Designing a minibinder against ribosomal protein uL29

A phenylalanine stands out from one helix of the target, offering a binder an aromatic ring to settle against. A methionine and a leucine lie a turn to either side, with charged residues along the edges. The target is uL29, a protein of the bacterial large ribosomal subunit. All structures and outcomes here are computed predictions, and none comes from an experiment.

Target sequence: MTPVEIRNMNNEELLKLLEEKKRTLMNLRFQNALGELRDPSLIQKTKKDIARIKTILRERELGIRR

Starting binder, 92 residues: DDEDEVDEVDESMLELAKRQVRKGFRRVMRRARAAKASGNASEATIEKIVNKAVNVARVFEETASEYGDDDDDDIDEDLTSYMQRFERVIRS

The two are predicted to dock like this:
Amino acid sequence: MTPVEIRNMNNEELLKLLEEKKRTLMNLRFQNALGELRDPSLIQKTKKDIARIKTILRERELGIRR
Amino acid sequence: DDEDEVDEVDESMLELAKRQVRKGFRRVMRRARAAKASGNASEATIEKIVNKAVNVARVFEETASEYGDDDDDDIDEDLTSYMQRFERVIRS
Repeated sequence: MTPVEIRNMNNEELLKLLEEKKRTLMNLRFQNALGELRDPSLIQKTKKDIARIKTILRERELGIRR
Repeated sequence: DDEDEVDEVDESMLELAKRQVRKGFRRVMRRARAAKASGNASEATIEKIVNKAVNVARVFEETASEYGDDDDDDIDEDLTSYMQRFERVIRS
């Protein structure tokens, strides 16, 4: 998912997406532990998505300080 | 107690991790029981199952450390119980 797409989502959509990404990351970590994950890079990609969503949400909470 | 029914979106990451470790151990237990029931499981097959159990435990400990600090003792007790049950199956 691109940064532009994430930035166009409202806060409710971002919070739901963040939760979905956290759950996806959890599933990927356990799948990897069981040897069922074909592409381990998905773990890092999901972590990056989560970080980006958190950053955007924080920017909006602090955003324009007025 | 404070069990309002808003939990469907309030499931904590720790609660999710507990569910996932339970599912993971059920899978490795099933594989372990099948291997022992066959009586023909190689040492390599058993080692792969053991490694999966250890890796599941490791992911759980890492996840619990990230999301659950106050009740870590209970988490460690659950994980110890899972590993003890697994060892009994493997050594049976």

At the start, binder helix 1 lays M13, L16 and A17 against target M26, and Q20 and V21 against target F30. Binder helix 2 meets the same ring with V56 and V59, while its E62 and E66 pair with target R29. Each trial makes replacements in the best design so far and is compared with it.

Trial 1. With S12->R and V21->A, the design ranks better, and both replacements are kept. The serine had no stable contact, whereas the arginine forms a salt bridge with target E19. The alanine still touches target F30, and binder E11 loses its bridge to target R23. The new charge pair may explain the gain, though neither replacement is tested alone.

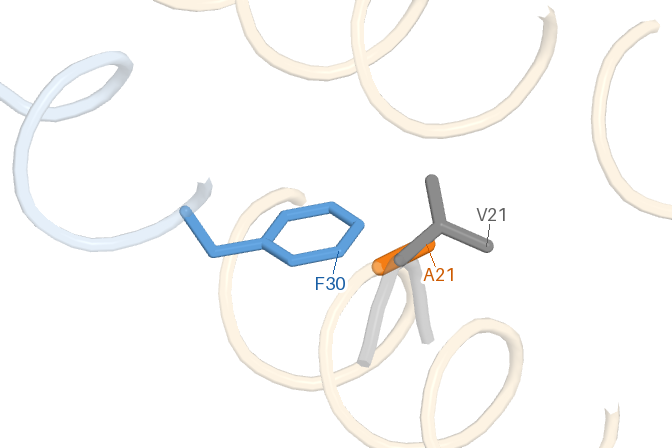
V21->A beside target F30, with the old side chain gray, the new one orange and target residues blue. Each close-up shows one of several predicted models, with close polar atoms joined by dashes; a bond that most other predictions lack is treated as absent in the text.

Trial 2. V9->I and G24->S are favored by the calculation and carried forward. Isoleucine keeps valine's contact with target E19 and also reaches target L15. Serine rests against target L34, which glycine only grazed. Binder E5 gains contact with target L15, and binder D10 a salt bridge to target K22. Slightly larger side chains seem to fill spare room.

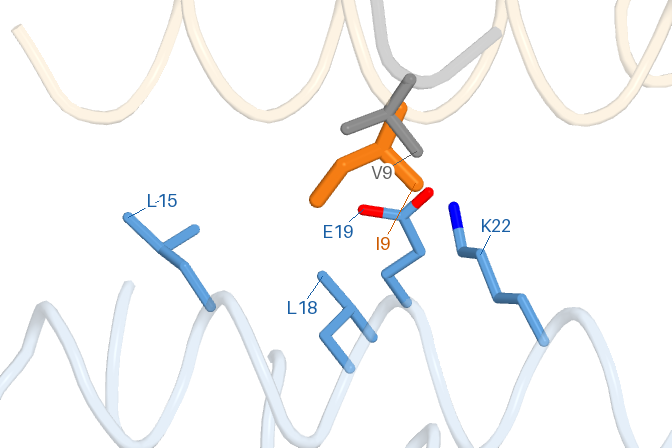
V9->I with target L15, L18, E19 and K22.

Trial 3. A21->R with V28->R ranks far worse and is dropped. Binder A21 lay against target F30 and binder V28 skimmed target L34, but the variant cannot be placed reliably. Long, charged side chains probably suit this nonpolar patch poorly.

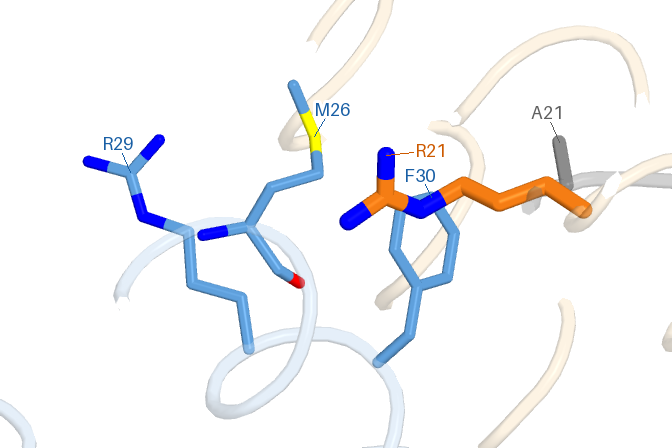
A21->R laid onto the earlier design's pose, with target M26, R29 and F30.

Trial 4. M13->R and T63->I are predicted to be strongly deleterious, and neither is kept. The methionine lay along target K22 and R23, and the threonine against target M26 and R29. No dependable arrangement emerges, but repulsion between the new arginine and its positive neighbors is a plausible cause.

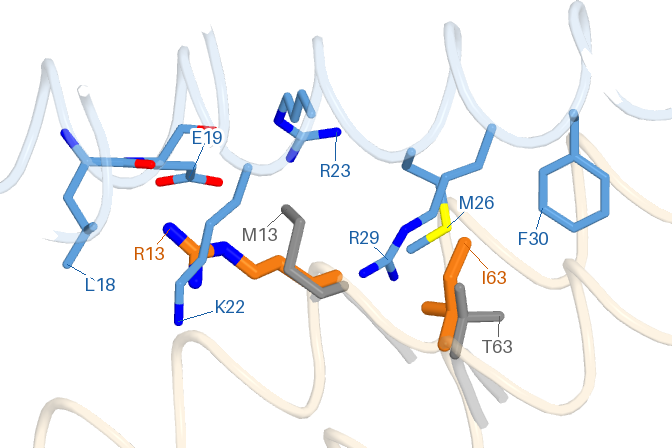
M13->R and T63->I overlaid on the earlier pose, with target K22, R23, M26 and R29 among the residues shown.

Trial 5. The calculation disfavors I9->Y with R12->E, so the pair is discarded. Tyrosine loses isoleucine's hold on target L15 and E19. Glutamate finds a salt bridge to target R23, but puts a negative charge beside target E19, the arginine's former partner. Either change could be costly.

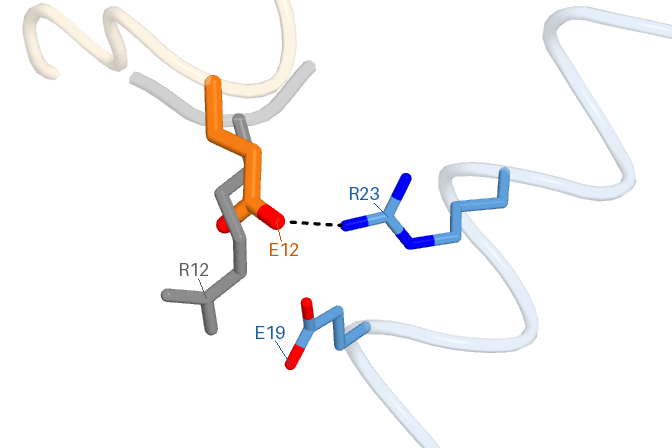
R12->E with target E19 and R23.

Trial 6. M13->L plus Y67->F ranks worse and is set aside. Leucine keeps the contacts with target K22 and R23 and adds target M26, while the ring at binder position 67 trades target M26 for K22. These contacts do not clearly explain the decline.

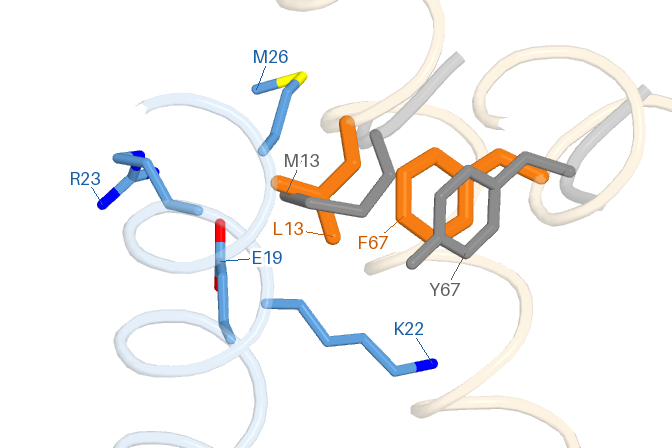
M13->L and Y67->F with target E19, K22, R23 and M26.

Trial 7. D1->S and D2->L are predicted to be beneficial and join the best design so far. Binder position 1 has no lasting contact before or after. At position 2, a hydrogen bond to target N11 gives way to leucine packing against target N11, L57 and E61. The broader contact may help, as may removing negative charge near target E61.

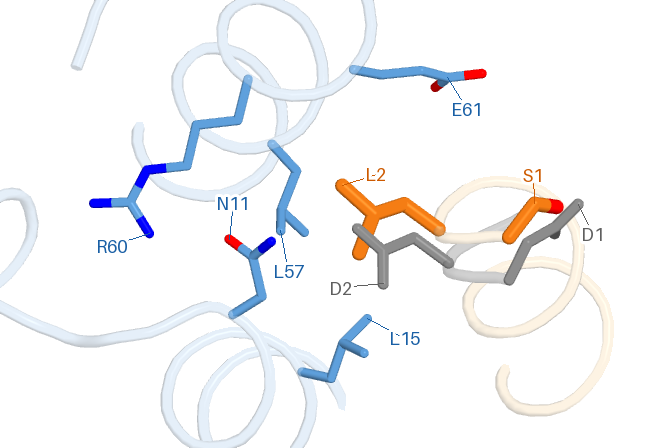
D2->L and D1->S with target N11, L15, L57, R60 and E61.

Trial 8. R30->Q with F60->L is predicted to be neutral and is not adopted. Neither residue at binder position 30 engages the target steadily. At position 60, leucine only brushes target F30, where phenylalanine packed against it, suggesting that this ring contact is dispensable.

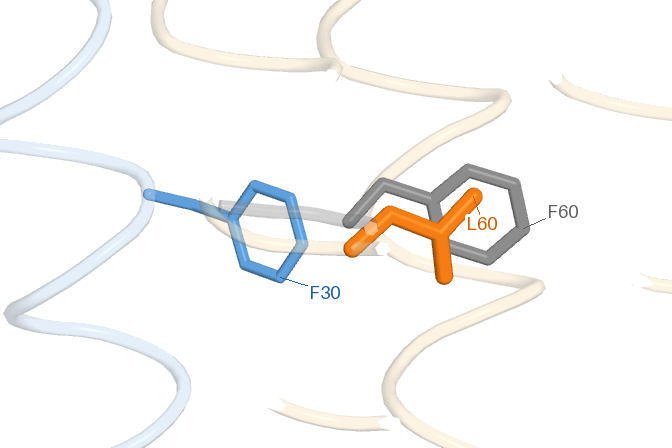
F60->L beside target F30.

Trial 9. Pairing M13->L with V28->L gives a design that ranks worse and is not kept. Binder L13 again adds target M26, and binder L28 closes on target L34. However, binder T63 and R27 lose their respective contacts with those same residues, so the new packing may merely displace the old.

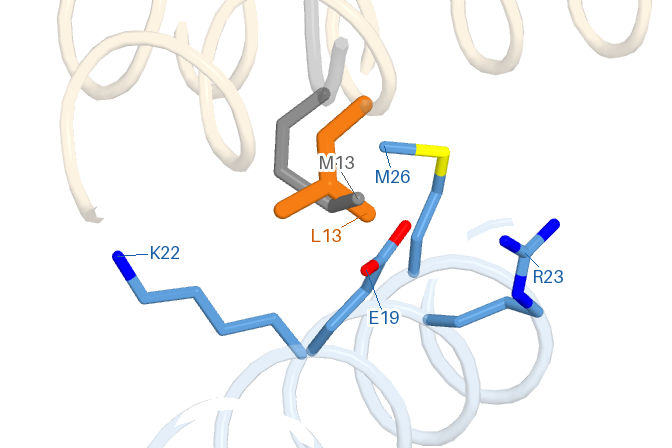
M13->L with target E19, K22, R23 and M26.

Trial 10. D10->N and Y67->F are disfavored and left behind. Asparagine turns the salt bridge with target K22 into a hydrogen bond, while phenylalanine retains tyrosine's contacts with target K22 and M26. Losing the charge pair may matter, though binder Q20 also loses its hydrogen bond to target N27, and binder S24 its contact with target L34.

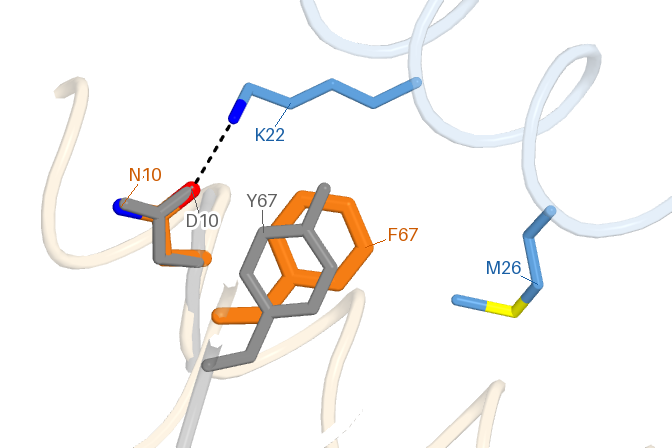
Y67->F and D10->N with target K22 and M26.

Trial 11. M13->L with Q20->A is predicted to be deleterious and is dropped. Leucine touches target K22 and R23, as methionine did. Alanine stays on target F30 but cannot make glutamine's hydrogen bond to target N27, and binder E62 loses its bridge to target R29. The recurring decline with leucine points to a preference for methionine, without isolating it.

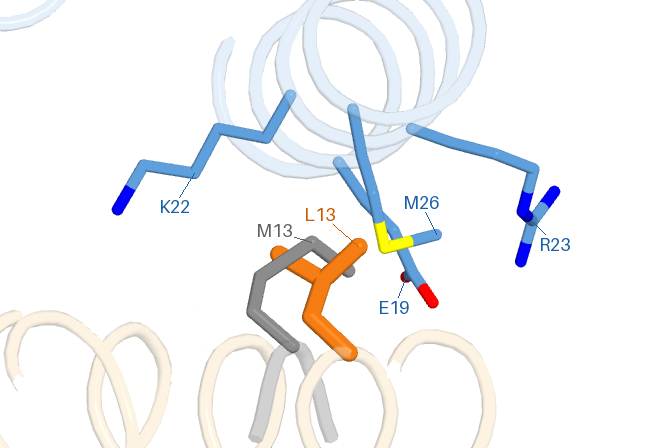
M13->L among target E19, K22, R23 and M26.

Trial 12. After A21->R and E66->D, the design ranks worse, and neither stays. Arginine still meets target F30, and aspartate still pairs with target R29. But binder Q20 loses its bond to target N27 and binder E62 its bridge to target R29, perhaps because the bulky arginine unsettles its surroundings.

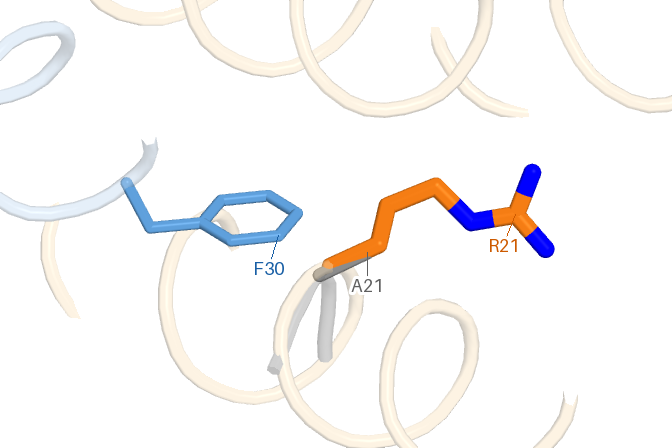
A21->R beside target F30.

Trial 13. Q20->F with V59->M ranks about the same, leaving the best design so far unchanged. Phenylalanine gives up the hydrogen bond to target N27 but spreads across target M26, N27 and F30. Methionine covers target R29 and F30, as valine did. Added packing may offset the lost bond.

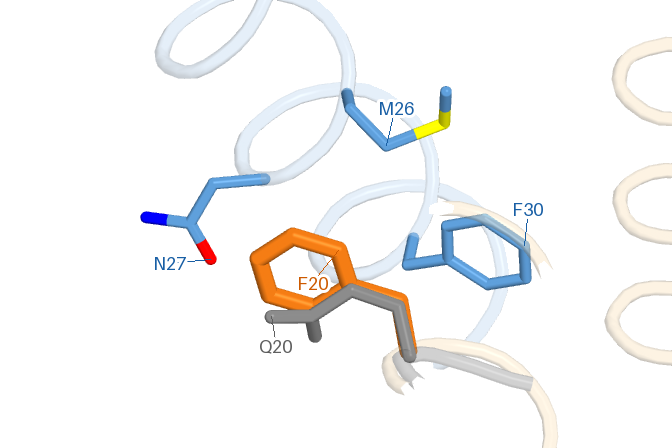
Q20->F with target M26, N27 and F30.

Trial 14. The calculation is indifferent to E5->D and T63->S, which are not carried forward. Both side chains shrink yet keep their partners, target L15 and M26 respectively, which probably explains the tolerance.

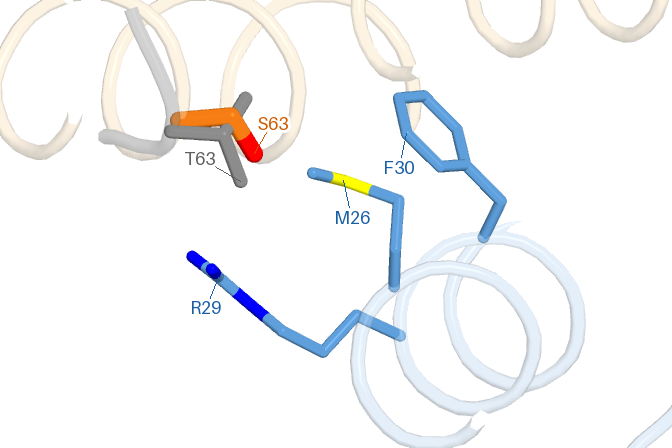
T63->S with target M26, R29 and F30.

Trial 15. I9->K and L16->R are strongly disfavored and discarded. Isoleucine covered target L15 and E19, and leucine target R23 and M26, whereas the variant finds no convincing position. The charges probably spoil this nonpolar packing, and the arginine may also repel target R23.

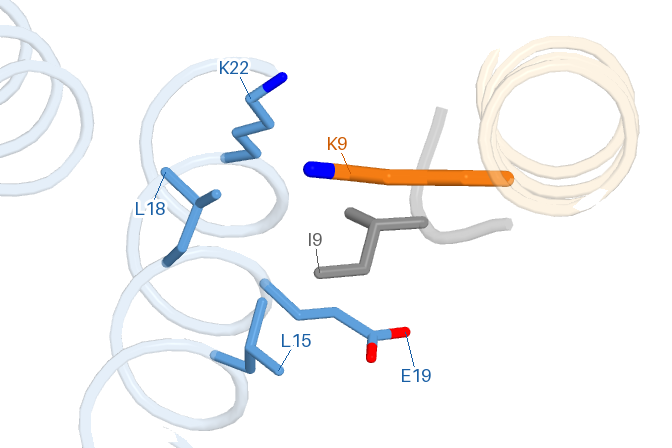
I9->K superimposed on the earlier pose, with target L15, L18, E19 and K22.

Trial 16. With V6->K and V59->Y, the design ranks far worse and is set aside. Binder V6 sat against target L18, and binder V59 against target R29 and F30. The variant's placement is too uncertain to read, but a buried charge or an oversized ring could be responsible.

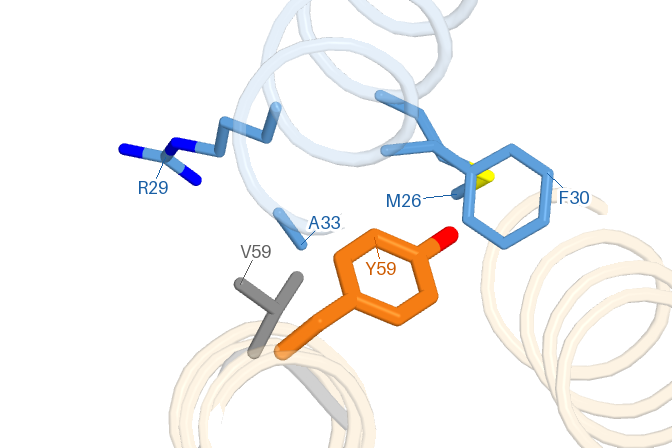
V59->Y with target M26, R29, F30 and A33.

Trial 17. A17->G with S24->K is predicted to be highly deleterious and is not kept. No trustworthy complex results. Glycine removes the methyl group that met target M26 and may loosen the helix, while lysine may be too long for serine's place against target L34.

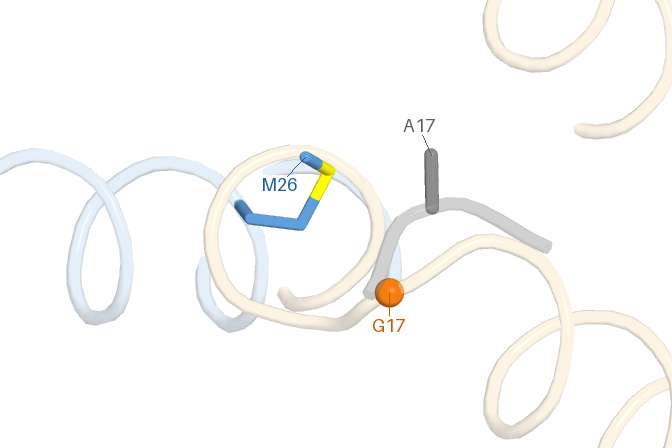
A17->G laid onto the earlier pose, with target M26.

The best design overall comes from trial 7 and carries D1->S, D2->L, V9->I, S12->R, V21->A and G24->S. It ranks far better than the start, and its interface is predicted with confidence.

Final sequence: SLEDEVDEIDERMLELAKRQARKSFRRVMRRARAAKASGNASEATIEKIVNKAVNVARVFEETASEYGDDDDDDIDEDLTSYMQRFERVIRS

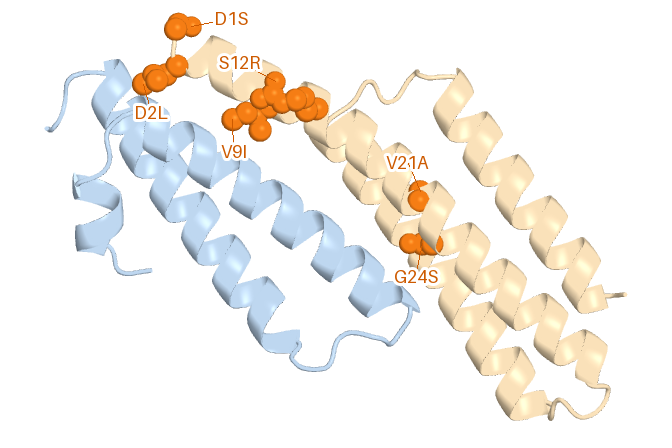
The whole final complex, with the target pale blue, the binder pale orange and side chains that differ from the start as orange spheres.

What does this target want? Replacements came in pairs, so preferences at single positions are inferences. The predictions favor a largely nonpolar stripe on binder helix 1: L2 against target L57, V6 against target L18, I9 against target L15, M13 along target K22 and R23, and binder L16 and A17 over target M26. They favor small residues at binder positions 21 and 24, facing target F30 and L34, while binder V56 and V59 cover the ring from helix 2.

Around that core, the favored design matches charges: binder D10 with target K22, binder R12 with target E19, binder E62 and E66 with target R29, and binder R27 and R31 with target E36. Binder positions 5, 60 and 63 appear to tolerate trimming, and F20 with M59 is accepted without gain. The predictions argue against positive charges at binder positions 6, 9, 13, 16, 21, 24 and 28, tyrosine at 9 or 59, glycine at 17, leucine at 13, and giving up the charge pairs at 10 and 12.